# Editing a minibinder against CheW

The target is the chemotaxis protein CheW from Rhodospirillaceae.

Target sequence: MTANPAPRSPGSGPPRGLSAAATEVRSTQADTQYVTVGVDREVFALDVACVREVIDPQPFTRLPNMPPSVCGMIDVRHQSVPVFDLRVTFGLSSGEQTEHTRIVVLEVPFGDRAAVLGALTDRVFEVTALDEADIEAPPELGGAWRSPAVAGLGRRKGHLVVVLDIAKVFSLTDLTMASADDIRL

Starting binder: MSRFLRRLARRLAAMRRYFREHPFPGDLEELRALKDRVVAGIRDPEIARQAEILFLQARIRVQNDRDARQ

Predicted complex (target, then binder):
Amino acid sequence: MTANPAPRSPGSGPPRGLSAAATEVRSTQADTQYVTVGVDREVFALDVACVREVIDPQPFTRLPNMPPSVCGMIDVRHQSVPVFDLRVTFGLSSGEQTEHTRIVVLEVPFGDRAAVLGALTDRVFEVTALDEADIEAPPELGGAWRSPAVAGLGRRKGHLVVVLDIAKVFSLTDLTMASADDIRL
Amino acid sequence: MSRFLRRLARRLAAMRRYFREHPFPGDLEELRALKDRVVAGIRDPEIARQAEILFLQARIRVQNDRDARQ
């Protein structure tokens, strides 16, 4: 019964509190950068690492039996990409496209590969870090904001921002569809 | 480590200076083509990622500025 005592003397390394010389990159940023988007009256933050491109809407090609959350397919640099309506995905009220409507093309890790899909948004604001992260929910929000798809809440320019865990926004079926190497007609 | 970070910072600064002196294209197709050429020439993955973020910011601004003029 030999305890395993020795392994650690990591604490005897450089003293804590030494603000290192290294760039301290570890400090790291903290400031994850997001693309902020508007959907209905809400603002969502998408990790910029998942965003490939922001494009204008184009005509959708619809296929039989697409789920209600799918607007259709578009061609992005010779790849057929399904576009998901975030209003429907989040159960928000329907709306019409405007001059501000954008498709955010996302790459979402999925198993050993990536799903590529579009997210139809009412508008795209900017690429930014949040002014505040991991804030507590206001009481008026209730329990509806709690979802596996929500990584947290934050604030930007005075507005509440819902940080999404984009990998959990879409169902397994949606991600499977969006990860196909080639979509046959 | 600090050598790596200094090189990263210098290359990003040079890229930002270049684009300050040579504004991003106002045509979204030209902007995307420029991004693809620039990023393809970057060997360091972290520098490439930062460049892609800069181009994404530029694209969003061009799109929003276009809407404001209309």

All structures and binding outcomes here are computed predictions, with no measurements behind them.

## Helix 3 along the target's strands

With R66Q, predicted binding weakens. Binder R66 forms a salt bridge with target D56 while sitting near the like-charged target R102. The neutral glutamine mutant has no reliable placement, suggesting that the attraction outweighs the repulsion.

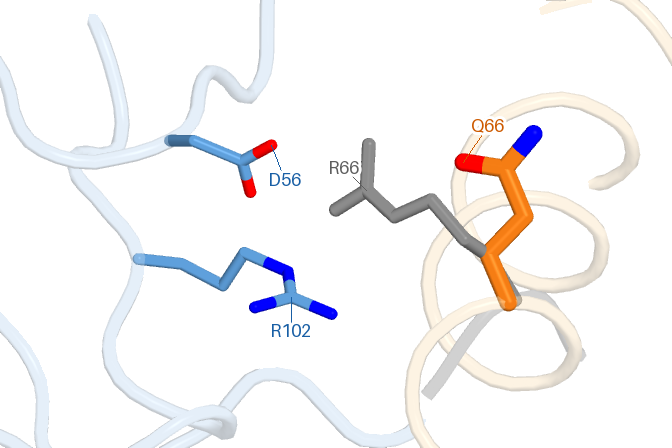
R66Q beside target D56 and R102, with the old side chain gray, the new one orange and target residues blue. Here and below, any dashes link polar atoms that lie close in one sampled model; the description keeps to bonds found in a majority of the models.

Carrying L56Y/D67N, the binder is predicted to be far weaker than the parent sequence, the best design so far. Binder L56 nestles against target V51, E53, V54 and V127, while D67 rests on target E99 and pairs with its R102. The mutant cannot be placed with confidence; extra bulk, lost charge or both could be responsible.

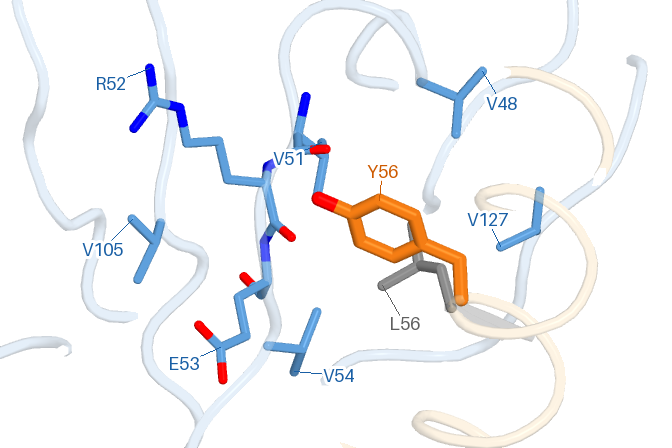
L56Y overlaid on the parent pose, among target V48, V51, R52, E53, V54, V105 and V127.

The computed binding outcome for R59F/N64Y, relative to the parent sequence, is a loss. Binder R59 hydrogen-bonds to the backbone of target V54, and N64 to target R102 and the backbone of V124 and F125. The aromatic replacements keep none of these bonds, merely grazing target V54 and R102. The binder shifts, and its L5, I60 and Q63 also lose contacts.

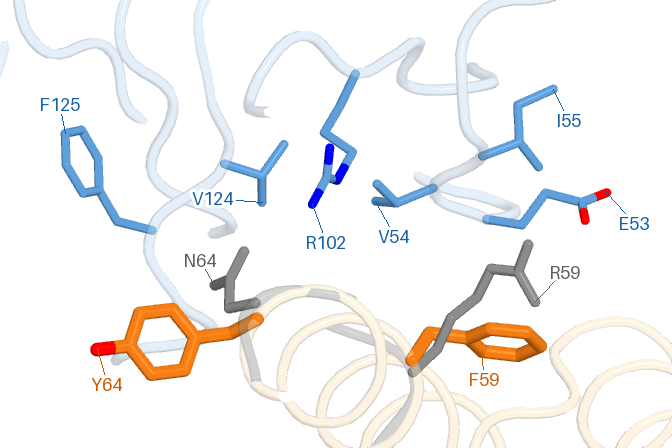
R59F/N64Y near target E53, V54, I55, R102, V124 and F125.

For R32K/N64D, modelled binding deteriorates sharply, leaving no dependable pose. R32K, in helix 2, retains a positive charge where the parent approaches target R77. Aspartate lacks the amide with which binder N64 can donate hydrogen bonds to the target backbone, a plausible cause, though neither edit is tested alone.

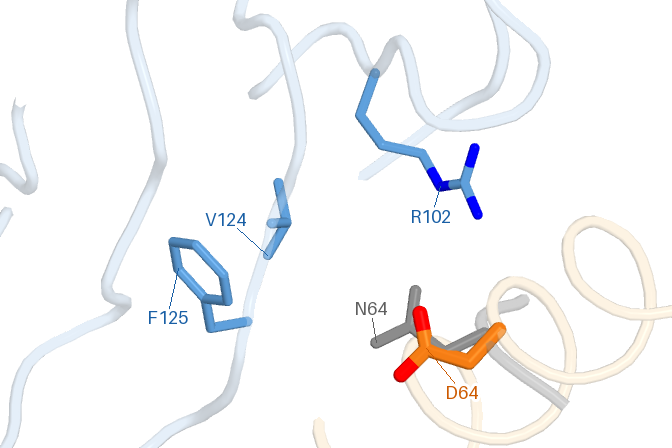
N64D overlaid on the parent pose, beside target R102, V124 and F125.

If K35R/Q63M is applied, binding is expected to go up, and this mutant becomes the parent sequence. Methionine gives up glutamine's hydrogen bond to the target V54 backbone but lies across target V54, I55, D56 and R102, keeping its own backbone bond to R102. Binder position 35 stays positive near target R77, and binder L5 leaves target V25. The broader packing may explain the gain, although K35R could contribute.

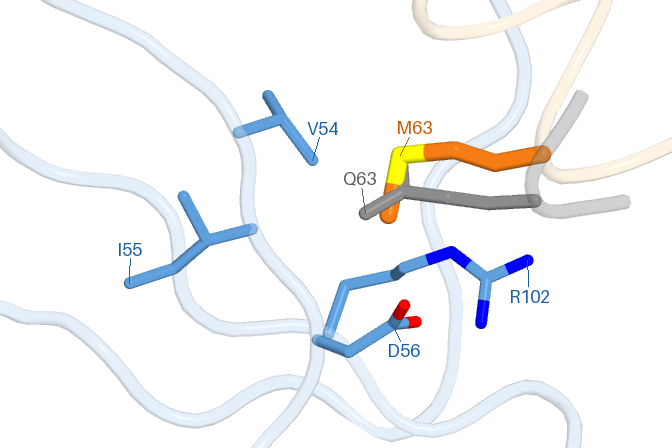
Q63M against target V54, I55, D56 and R102.

With I53P/N64Q, predicted binding weakens. Proline still touches target V48, and glutamine still bonds to the backbone of target V124 and F125. However, the pose moves, and target R102 loses its hydrogen bonds to binder positions 64 and 63, even as binder Q57 gains one to the target V127 backbone. The longer amide may fit poorly, or proline may strain helix 3.

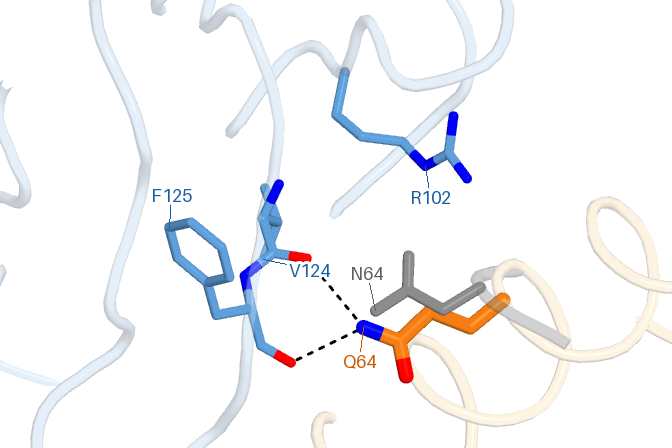
N64Q beside target R102, V124 and F125.

## The periphery and the middle of helix 3

Carrying F24S/Q50E, the binder is predicted to be stronger than the parent sequence, and both edits are kept. Neither binder position, 24 in a loop or 50 in helix 3, has a lasting target contact before or after. The pose shifts, but the contacts do not explain the gain.

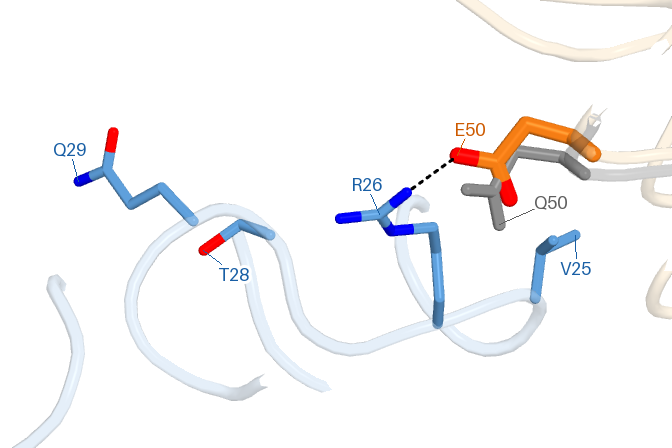
Q50E with target V25, R26, T28 and Q29.

The computed binding outcome for S2N/I60E is a large loss. Binder S2 has no stable target partner, whereas I60 sits against target V54, V124 and E126. The mutant's placement is uncertain, plausibly because glutamate brings a charge between valines and next to another acid.

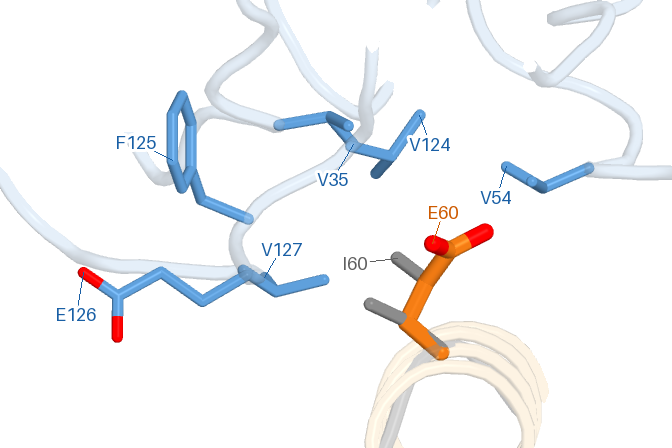
I60E overlaid on the parent pose, among target V35, V54 and V124 through V127.

For L34Y, modelled binding improves, and the edit joins the parent sequence. Neither side chain at this helix 2 position consistently touches the target. An effect on the binder's own fold is possible, but the contacts offer no explanation.

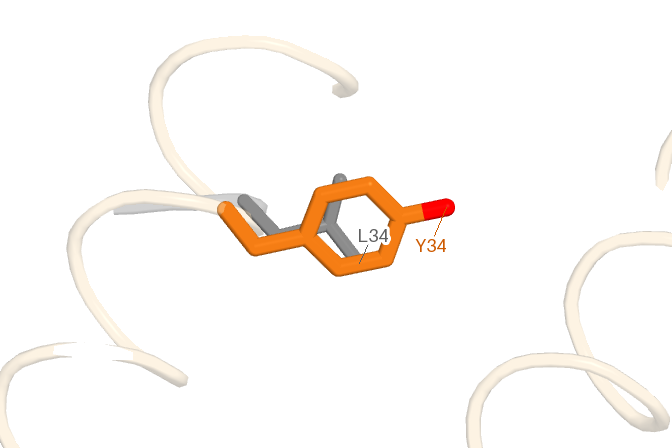
L34Y, with no target residue close enough to draw.

If Q57M/Q70N is applied, binding is expected to fall steeply. In the current parent, binder Q57 leans on target V127 and hydrogen-bonds to its backbone, while the terminal Q70 only brushes target E99. No trustworthy pose emerges, perhaps because methionine's side chain cannot replace that bond.

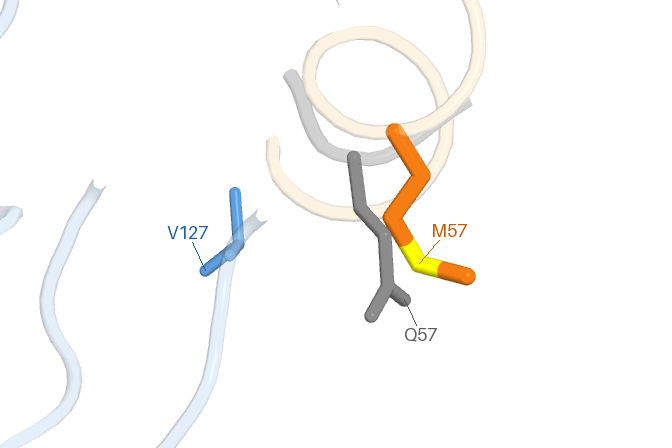
Q57M overlaid on the parent pose, beside target V127.

With R16L/M63N, predicted binding weakens greatly, and the binder's position becomes uncertain. Binder R16, in helix 1, makes no persistent target contact. Short, polar asparagine probably cannot cover the target surface from V54 to D56 and R102 as methionine does, though R16L may also matter.

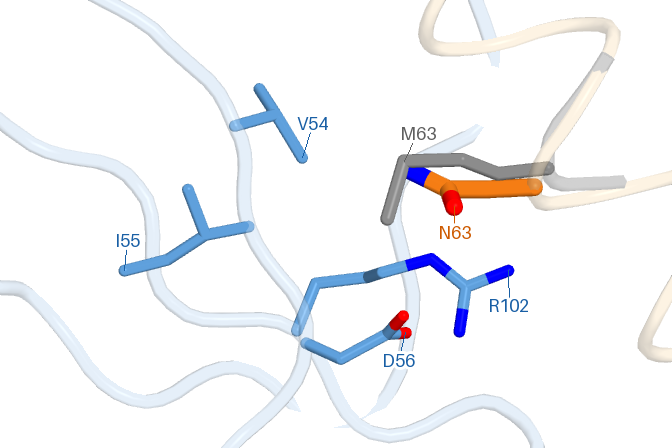
M63N overlaid on the parent pose, against target V54, I55, D56 and R102.

Carrying A40R/N64Q, the binder is predicted to be far weaker than the parent sequence. Binder position 40, in helix 2, has no steady partner either way. Q64 keeps a bond to the target F125 backbone but loses those to target V124 and R102, and binder Q57, M63 and D67 also shed contacts. Both mutants containing N64Q fare worse, hinting that asparagine's length matters.

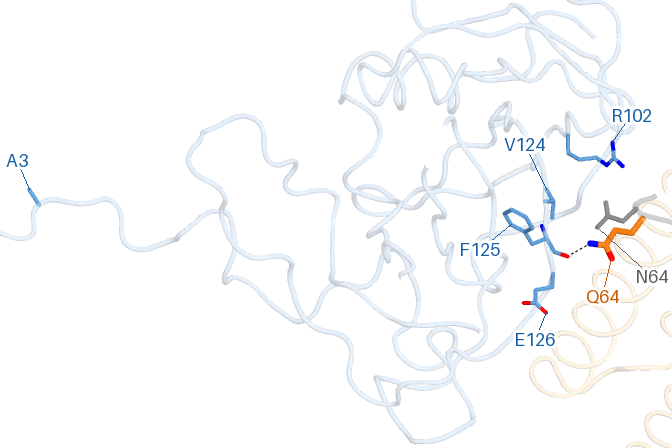
N64Q with target A3, R102, V124, F125 and E126.

The computed binding outcome for L28F/I53R is a loss. Binder R53 keeps the contact with target V48, reaches target V127 and Q33, and hydrogen-bonds to the latter. Meanwhile, binder position 28 loses its faint touch on target D56, and binder I60 comes off target E126. The added contacts bring no net benefit, and the cause of the loss is unclear.

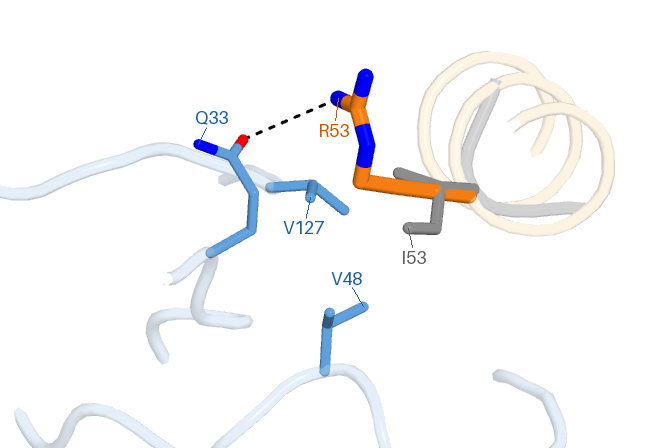
I53R among target Q33, V48 and V127.

## The end of helix 3, near target V54 and R102

For I60L/D67Y, modelled binding deteriorates sharply. Leucine retains isoleucine's packing partners, while tyrosine lies against target E99 and R102 without the salt bridge. Binder M63 also loses its backbone bond to target R102, and binder L56 leaves target E53. The missing charge is a likely factor, but leucine's different branching cannot be excluded.

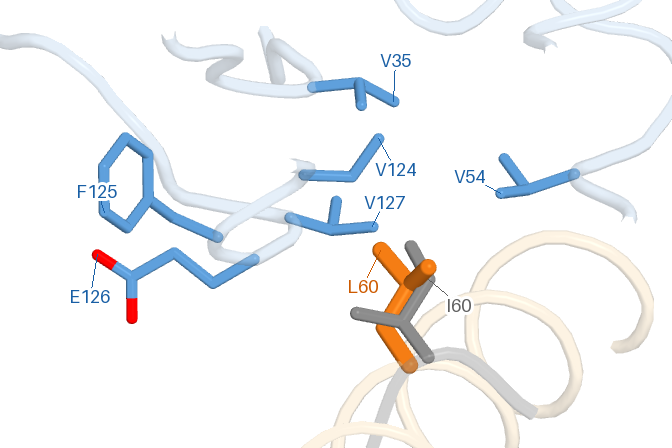
I60L among target V35, V54 and V124 through V127.

If R66Y/D67T is applied, binding is expected to go down. In a shifted pose, binder Y66 finds no stable partner, while T67 touches target E99 and H100 and hydrogen-bonds to target R102 and the E99 backbone. These contacts apparently fail to make up for the lost salt bridges to target D56 and R102.

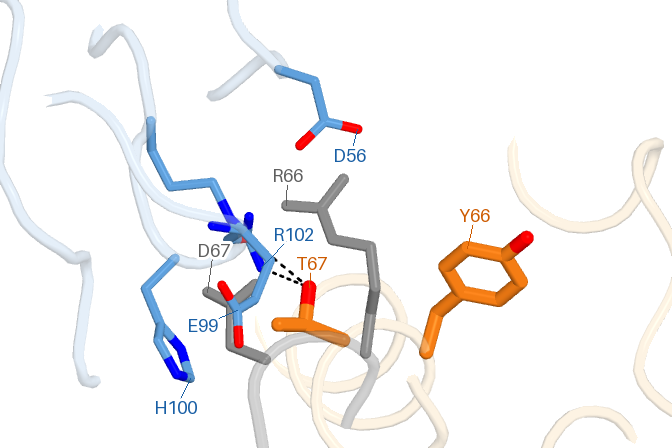
R66Y/D67T near target D56, E99, H100 and R102.

With D65S, predicted binding weakens. Neither residue holds a target contact, and binder D67 even gains packing and a hydrogen bond with target H100, so the contacts leave this loss unexplained.

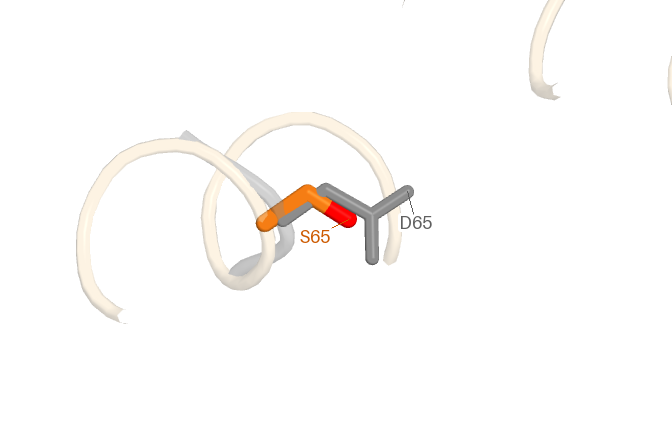
D65S with the old binder overlaid on the new pose, and no target residue close enough to draw.

Carrying E50M/R59F, the binder is predicted to be far weaker than the parent sequence. Binder E50 had skimmed target Q33, and R59 had bonded to the target V54 backbone; neither replacement engages the target steadily. Phenylalanine's inability to donate that bond fits both mutants containing R59F, although removing E50 may add to the cost.

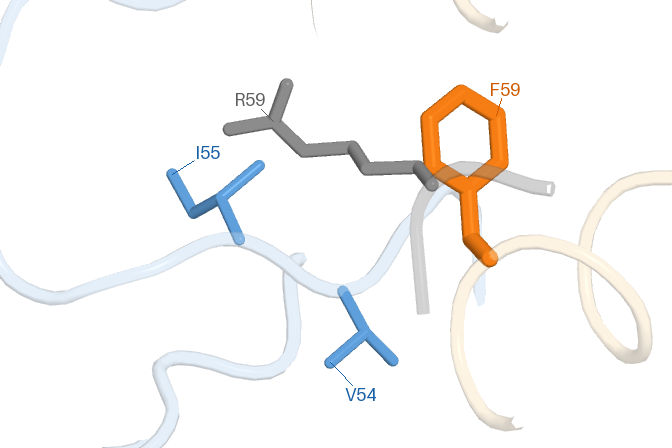
R59F beside target V54 and I55.

The computed binding outcome for R59W/D67K is a large loss, with no credible pose. Tryptophan is probably ill-shaped to reproduce arginine's bond to target V54, and lysine would put a positive charge beside target R102. Their effects cannot be separated here.

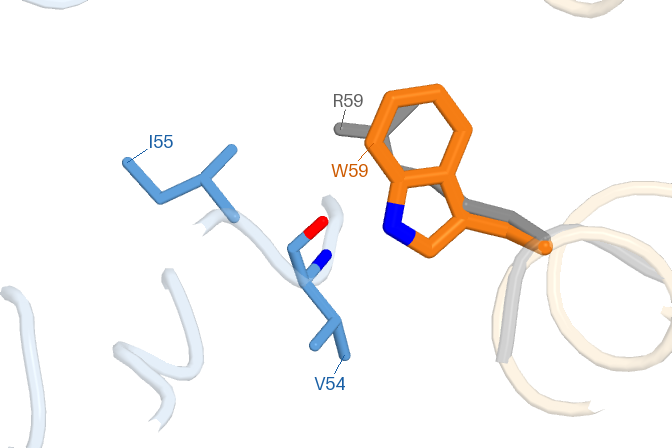
R59W overlaid on the parent pose, beside target V54 and I55.

## The whole interface

The best design carries F24S/L34Y/K35R/Q50E/Q63M. Its interface is modelled with confidence, and it is predicted to bind far better than the starting binder.

Final binder: MSRFLRRLARRLAAMRRYFREHPSPGDLEELRAYRDRVVAGIRDPEIAREAEILFLQARIRVMNDRDARQ

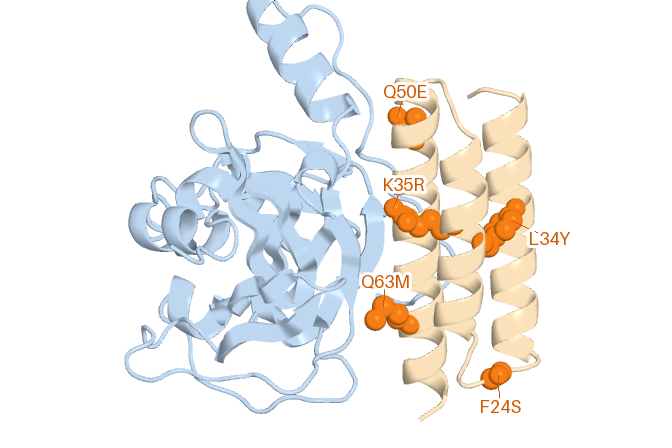
The final complex, with the target pale blue, the binder pale orange and side chains that differ from the start as orange spheres.

The predictions favor a binder whose helix 3 presents nonpolar side chains to CheW's strands: I53 on target V48, L56 and I60 around target V54, and M63 across target V54 to D56 and R102. They also favor hydrogen-bond donors facing the target backbone, with Q57 at target V127, R59 at target V54, and the short amide of N64 at target V124 and F125. At the helix's end, they prefer complementary charges: R66 for target D56 and D67 for target R102. Outside the contact surface, they support keeping binder Y34, D65 and the S24/E50 pair.

Most edits come in pairs, so advice on single positions is tentative. On the binder, the predictions argue against aromatics at 56, 59 or 64, a charge at 60, a short polar residue at 63, an acid or longer amide at 64, and removing the amide at 57 or the charges at 66 and 67.